A phenylalanine near the start of the target chain stands out at this site, its ring surrounded by hydrophobic side chains from several helices of the binder. The target is RIM1, the mitochondrial single-stranded DNA-binding protein of Wickerhamomyces, and the binder is a helical minibinder of 72 residues. All structures here are computed, so every effect on binding is a prediction and none is a measurement.

Target sequence: MLRSSVFSGLRTSARSFSSSPVSRASSYASTTFIGRVGQDLQETEASSGRKYLRYNIAVQQRKDLPVNWFPIMVFNEQQVSFMTQYIKKGAMVHVEALPEAQTLEGEDGSRQFRVSFIQKSVNLLSNPNSSEGAQ

Starting binder: SAYEDVIEVIMDEAGLSREQLLEKLERVFEDDEEDVQYYINNKGMSRDEALQRLAIKAYIFYPDELISLLRQ

Backbone model:
Amino acid sequence: MLRSSVFSGLRTSARSFSSSPVSRASSYASTTFIGRVGQDLQETEASSGRKYLRYNIAVQQRKDLPVNWFPIMVFNEQQVSFMTQYIKKGAMVHVEALPEAQTLEGEDGSRQFRVSFIQKSVNLLSNPNSSEGAQ
Amino acid sequence: SAYEDVIEVIMDEAGLSREQLLEKLERVFEDDEEDVQYYINNKGMSRDEALQRLAIKAYIFYPDELISLLRQ
Repeated sequence: MLRSSVFSGLRTSARSFSSSPVSRASSYASTTFIGRVGQDLQETEASSGRKYLRYNIAVQQRKDLPVNWFPIMVFNEQQVSFMTQYIKKGAMVHVEALPEAQTLEGEDGSRQFRVSFIQKSVNLLSNPNSSEGAQ
Repeated sequence: SAYEDVIEVIMDEAGLSREQLLEKLERVFEDDEEDVQYYINNKGMSRDEALQRLAIKAYIFYPDELISLLRQ
């Protein structure tokens, strides 16, 4: 069972990308989000005590359009500390992130394409509750 | 970098130095040599960079499995 590699989903159609190397230039993708934090932020603590964070950014470009939810992962300790201390649910943030995509294989053999985002940077634009209970 | 931050989390969670991580990644991905060679030949990575890139993707989507293998 493990010989069939639990990471088989990492083997995208790499053979379809087997073109000759042309230069040092490579493909690049980056994503900018301006949106609202969708939940109270809570650290995930690794067994070593190192902390990281998973959260969702809600993006709605117009009130008549659906809200889009994007999963963000934060592995930088300083950003985790800053966000958990100062960024509340519903806060407007500016985030730069690197997209990571993979086709995952379910236990029933189904295949699902997933995209996740690794946070590069975050700036707090506003918190929804800038004064105690006065709203 | 964001990729380096992921590698640091992996090292901390597995209890490994970078040197130890790289050695173990050779075993973890021993059946994935085609994917390693793809990054080397088509993306211009060193072997160590390719192994770490695969580890990042594995951690993002299969964190428990990767860490389990690194701790063996």

That phenylalanine is target F7, in a short helix. The starting binder also lies across the target's strands, from Y52 and M73 to E100, L104 and I118, and reaches the loops beside them. Each round alters the template, meaning the best design so far, and is judged against it.

## Round 1: Y62W

In the Y62W variant, the binder's predicted hold on the target is stronger. Position 62 lies in the loop after helix 4, where tyrosine rests against target F7 and L104. Tryptophan keeps both and extends to target S8, L10 and Q102, while binder F29 also comes to meet L10. The larger ring probably fills more of the space between the target's helix and its strands. W62 enters the template.

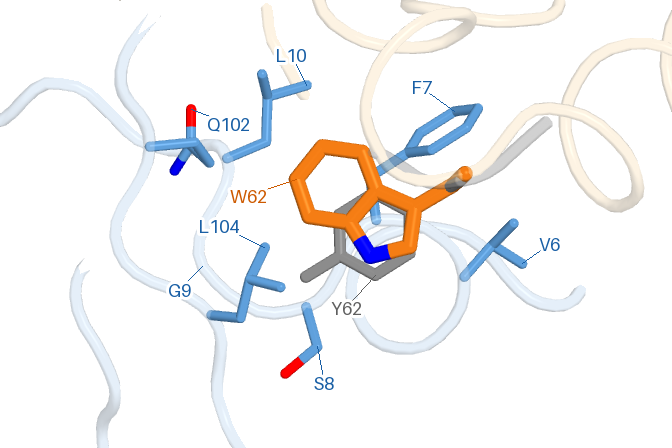
Y62W beside target F7, S8, L10, Q102 and L104, with the old side chain gray, the new one orange and target residues blue. The close-ups each come from a single predicted structure, whose polar contacts are dashed; some don't hold up in repeat predictions, and the text doesn't count them.

## Round 2: V6P and E34Q

It seems that V6P and E34Q, placed together in the template, are highly unfavorable to predicted binding. Binder V6, in helix 1, sits against target F75 and I118, whereas E34, in helix 3, only grazes target S13 and A14. The variant cannot be placed reliably on the target. Proline lacks the backbone NH that a helix needs and is the likelier cause, but the two substitutions are not separated. Neither is kept.

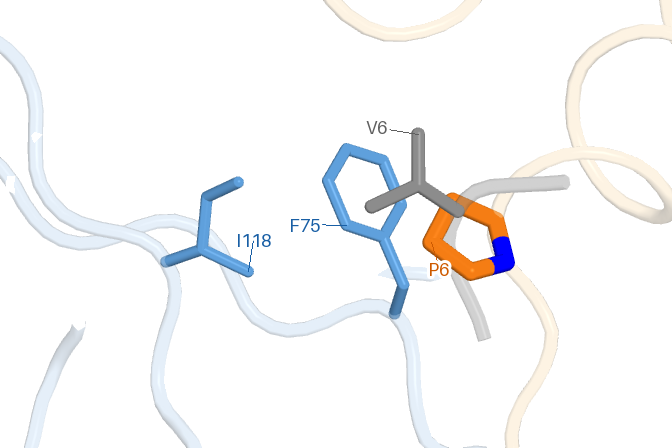
V6P with target F75 and I118.

## Round 3: W62F

Swapping in W62F is expected to leave a weaker binder. Phenylalanine retains target L104 and picks up target V6, but gives up F7, S8, L10 and Q102. Binder F61 also loses its contact with L104. As in the comparison with tyrosine, a single ring appears to span this space less well than the indole, and W62 stays.

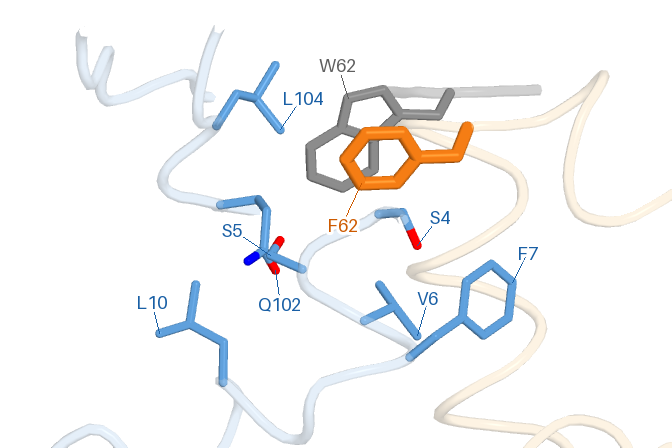
W62F among target V6, F7, L10, Q102 and L104.

## Round 4: F61V

With F61V, computed binding comes out far weaker than for the template. Binder F61, at the end of helix 4, lies across target E100, A101, Q102, L104, R114 and S116. With valine, no dependable model of the complex emerges. A short, branched side chain presumably cannot cover the stretch of strand that the flat ring does. The template keeps F61.

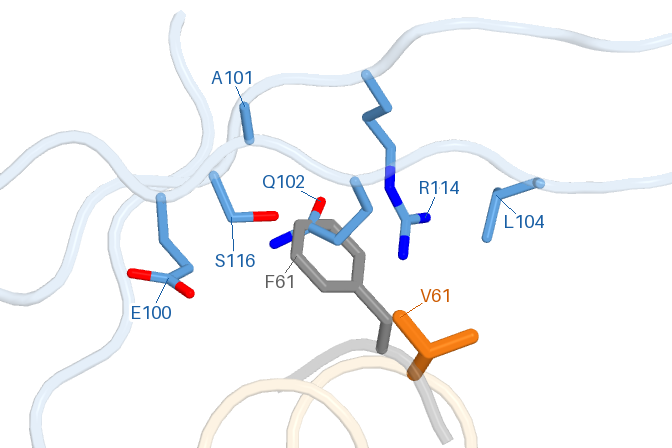
F61V with target E100, A101, Q102, L104, R114 and S116.

## Round 5: F61H

F61H likely makes a much poorer binder than the template, according to the prediction. Histidine still meets target E100 and Q102, but no longer A101, L104, R114 or S116. New contacts from binder D31 and D32 to target R11 do not compensate. A flat ring alone is thus insufficient, and the size and nonpolar face of phenylalanine both seem to matter. The substitution is dropped.

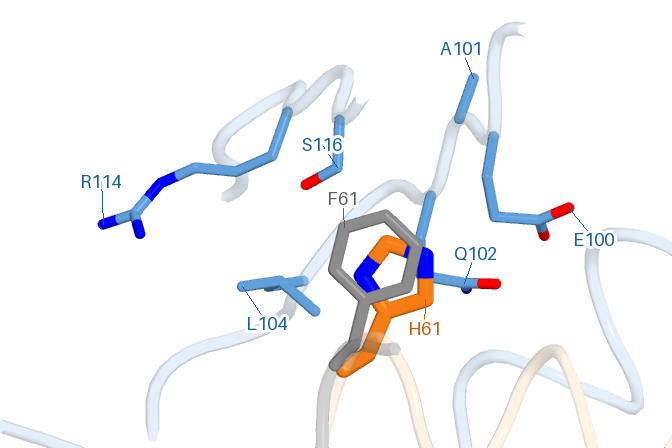
F61H with target E100, A101, Q102, L104, R114 and S116.

## Round 6: D31W and F61Y

In the variant carrying D31W and F61Y, the modelled hold on the target is far weaker. Binder D31, in the loop after helix 2, only brushes target R3 and S4, while F61 covers the strand surface around target Q102. The models settle on no trustworthy arrangement. The tyrosine hydroxyl may fit poorly on that surface, or tryptophan may disturb the loop, and this round cannot tell which. Both are set aside.

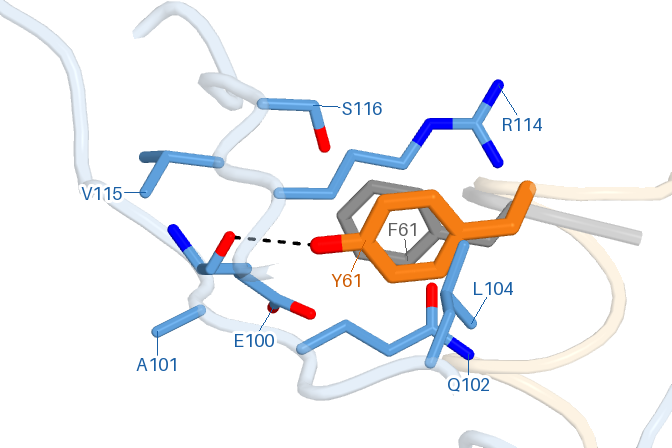
F61Y with target E100, Q102, L104, R114 and S116.

## Round 7: E13K

E13K, when placed in the template, seems very unfavorable to predicted binding. Binder E13, in helix 1, lies against target A46, and the lysine variant has no well-defined binding position. That modest contact does not explain so large an effect. One possibility is that reversing the charge is costly near target R50, with which binder E8 and D12 form salt bridges. E13 remains.

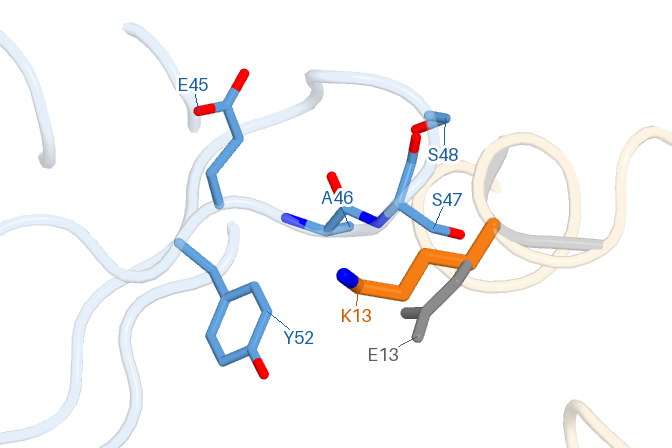
E13K laid onto the earlier design's pose, near target A46, S47, S48 and Y52.

## Round 8: E8D

Swapping in E8D should, by the prediction, leave an equally good binder. Glutamate in helix 1 forms a salt bridge with target R50, which the shorter aspartate only just reaches. This bridge appears dispensable, perhaps because the negative charge remains and binder D12 also pairs with R50. With nothing gained, the template retains E8.

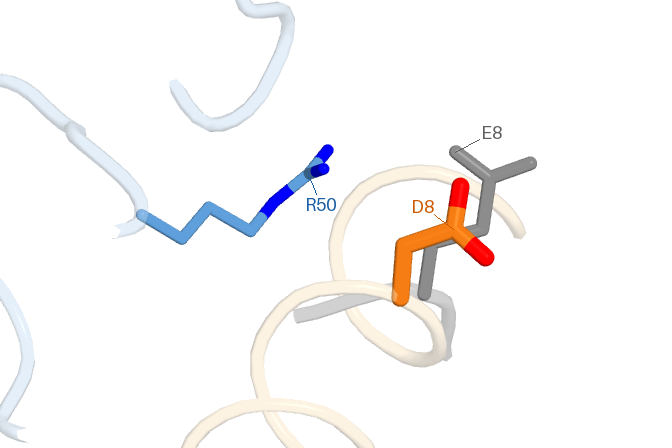
E8D beside target R50.

## Round 9: I56Y

With I56Y, predicted binding comes out weaker than for the template. Binder I56, in helix 4, makes only glancing contact with target I118. Tyrosine leans against target E100 and hydrogen bonds to it, but binder Y3 loses target L98 and I118, and binder V6 loses I118 too. The bulky ring may push helix 1 off this hydrophobic patch, at a cost the new bond does not repay. I56 is retained.

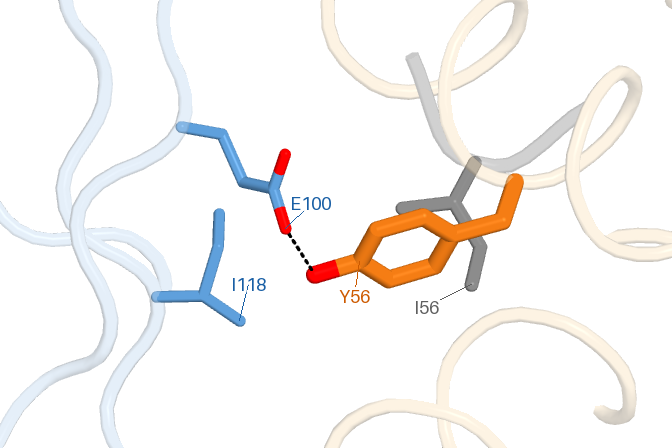
I56Y with target E100 and I118.

## Round 10: I56N

I56N is predicted to make a far poorer binder than the template. The light contact with target I118 gives way to a complex that cannot be modelled with any assurance, and so small a contact hardly accounts for that. Together with the tyrosine result, this suggests that a compact hydrophobic residue here supports the binder's own helices and so positions its interface. Asparagine is rejected.

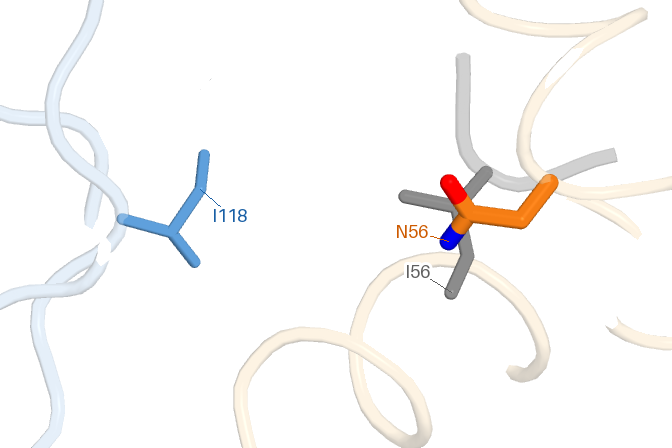
I56N beside target I118.

## Round 11: D31G

In the D31G variant, the computed hold on the target is essentially unchanged. Glycine, like aspartate, merely skims target R3 and S4, and binder W62 loses target S8 without evident cost. The side chain at this loop position seems to add little, although tolerance of glycine says nothing certain about the tryptophan of round 6. The template keeps D31.

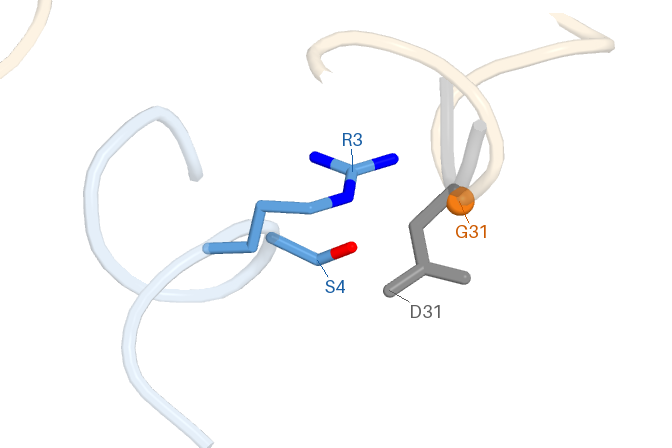
D31G near target R3 and S4.

## Round 12: D5N

It seems that D5N is unfavorable to predicted binding. Binder D5, in helix 1, rests against target F75 and N76 and hydrogen bonds to N76. Asparagine preserves the packing but loses the bond. Since the two side chains are nearly the same shape, the carboxylate probably matters, as an acceptor or as a charge. D5 stays.

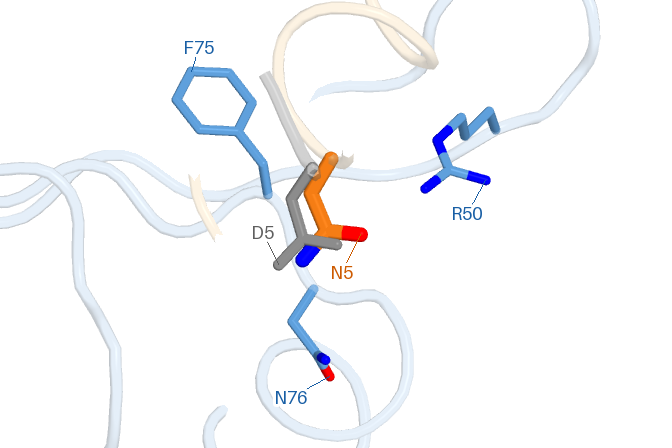
D5N with target R50, F75 and N76.

## Round 13: K57R

Swapping in K57R is predicted to leave a weaker binder. Binder K57, in helix 4, runs along target L10 and E100, forms a salt bridge with E100 and hydrogen bonds to the backbone of A101. Arginine keeps the salt bridge and touches target Q102, but forfeits the rest, and binder D35 loses its contacts with target R11 and T12. Positive charge alone seems insufficient where the slimmer lysine also reaches the backbone. K57 is kept.

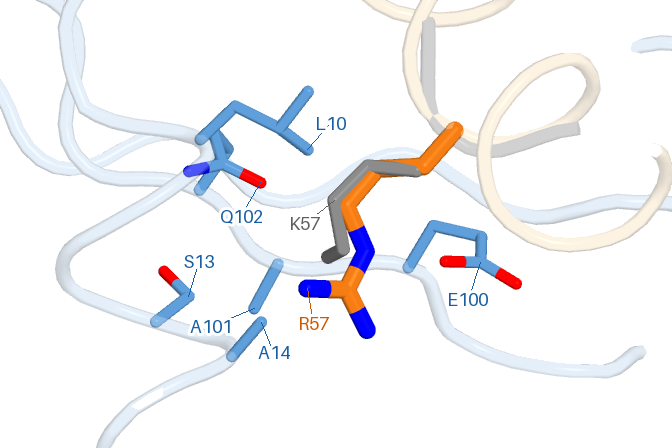
K57R with target L10, E100, A101 and Q102.

## Round 14: V9F

With V9F, modelled binding comes out stronger than for the template. Binder V9, in helix 1, touches target R50 and F75. Phenylalanine holds both and adds A46, K51 and Y52, although binder D35 loses its hydrogen bond to the backbone of target T12. The ring plausibly fills a shelf, formed by aromatic residues and the nonpolar stems of basic ones, that valine leaves partly open. F9 joins W62 in the template.

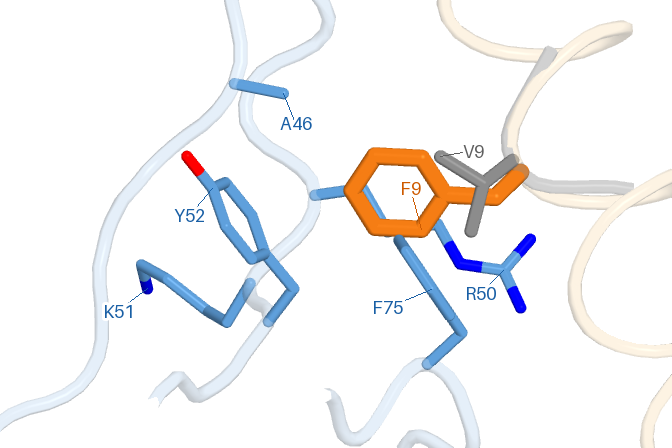
V9F among target A46, R50, K51, Y52 and F75.

## Round 15: E30D and K43E

E30D with K43E likely makes a better binder than the template, as modelled. Loop position 30 has no persistent target contact with either residue. In helix 3, binder K43 only brushes target S23 and S27, whereas E43 settles against S27, hydrogen bonds to its side chain and backbone, and uses its own backbone to bond to S26. These contacts point to K43E, since a carboxylate suits hydroxyl and amide donors, but neither substitution is tested alone. Both are carried forward.

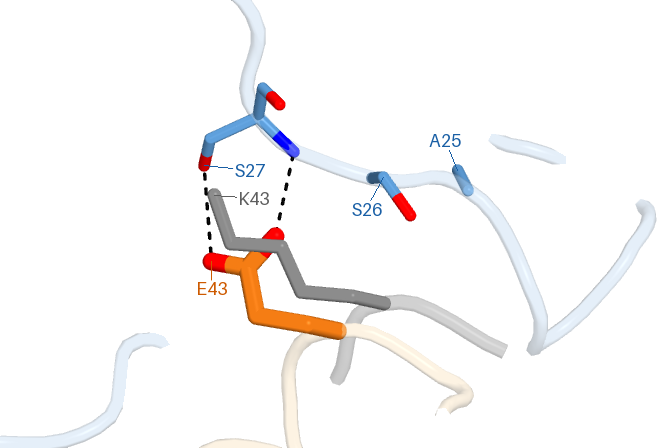
K43E with target A25, S26 and S27.

## Round 16: D35G and K57Y

In the variant with D35G and K57Y, the predicted hold on the target is far weaker. Y57 touches target L10 and Q102 and hydrogen bonds to target S13, but the salt bridge to E100 and the bond to A101 are gone. In helix 3, position 35 exchanges faint contact with target L10 and R11 for equally faint contact with A14. Losing the lysine's bonds fits the arginine result, yet glycine may also loosen the helix, so the cause cannot be assigned. Neither is adopted.

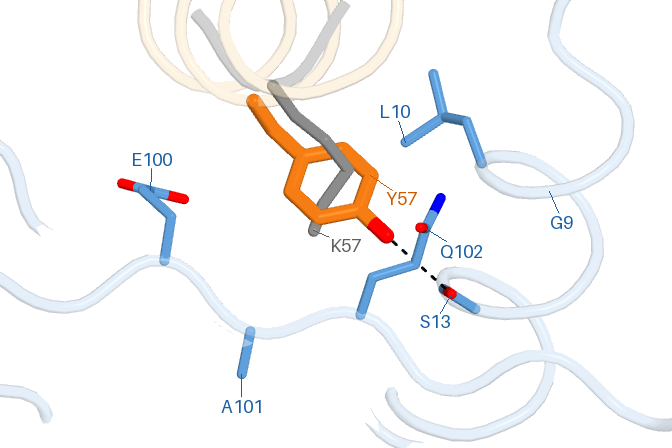
K57Y with target L10, S13, E100, A101 and Q102.

## What the target wants

The best design is that of round 15, carrying V9F, E30D, K43E and Y62W. It is predicted to bind far better than the starting design, and its interface is modelled with confidence.

Final binder: SAYEDVIEFIMDEAGLSREQLLEKLERVFDDDEEDVQYYINNEGMSRDEALQRLAIKAYIFWPDELISLLRQ

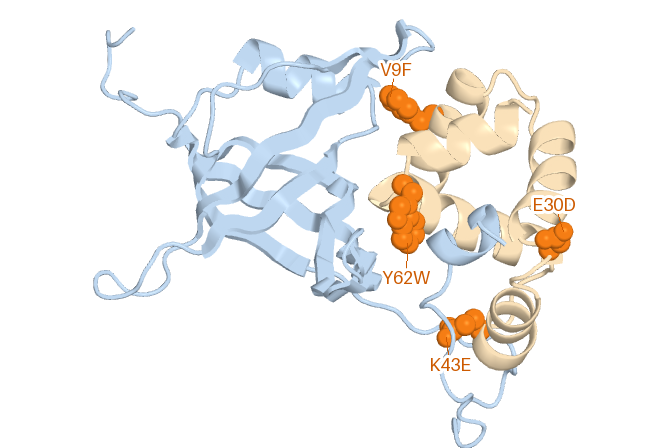
The final complex, with the target pale blue, the binder pale orange and side chains that differ from the start as orange spheres.

The predictions favor aromatic side chains at binder positions 9, 61 and 62: phenylalanine against target R50, Y52 and F75, phenylalanine across the strands around Q102, and tryptophan between F7 and L104. Binder V28, F29, A58, L66 and L69 complete the hydrophobic surround of target F7, and Y3, V6 and I60 cover I118, though none of these is varied alone.

Among polar residues, the models prefer lysine at 57 for target E100 and the A101 backbone, aspartate at 5 for target N76, glutamate over lysine at 13, and probably glutamate at 43 for target S26 and S27. Positions 8 and 31 tolerate aspartate and glycine respectively. The predictions argue against a smaller or more polar residue at 61, a bulky or polar replacement for I56 and, less certainly, proline or glycine within the helices. They also caution against gaining a hydrogen bond at the expense of established hydrophobic packing.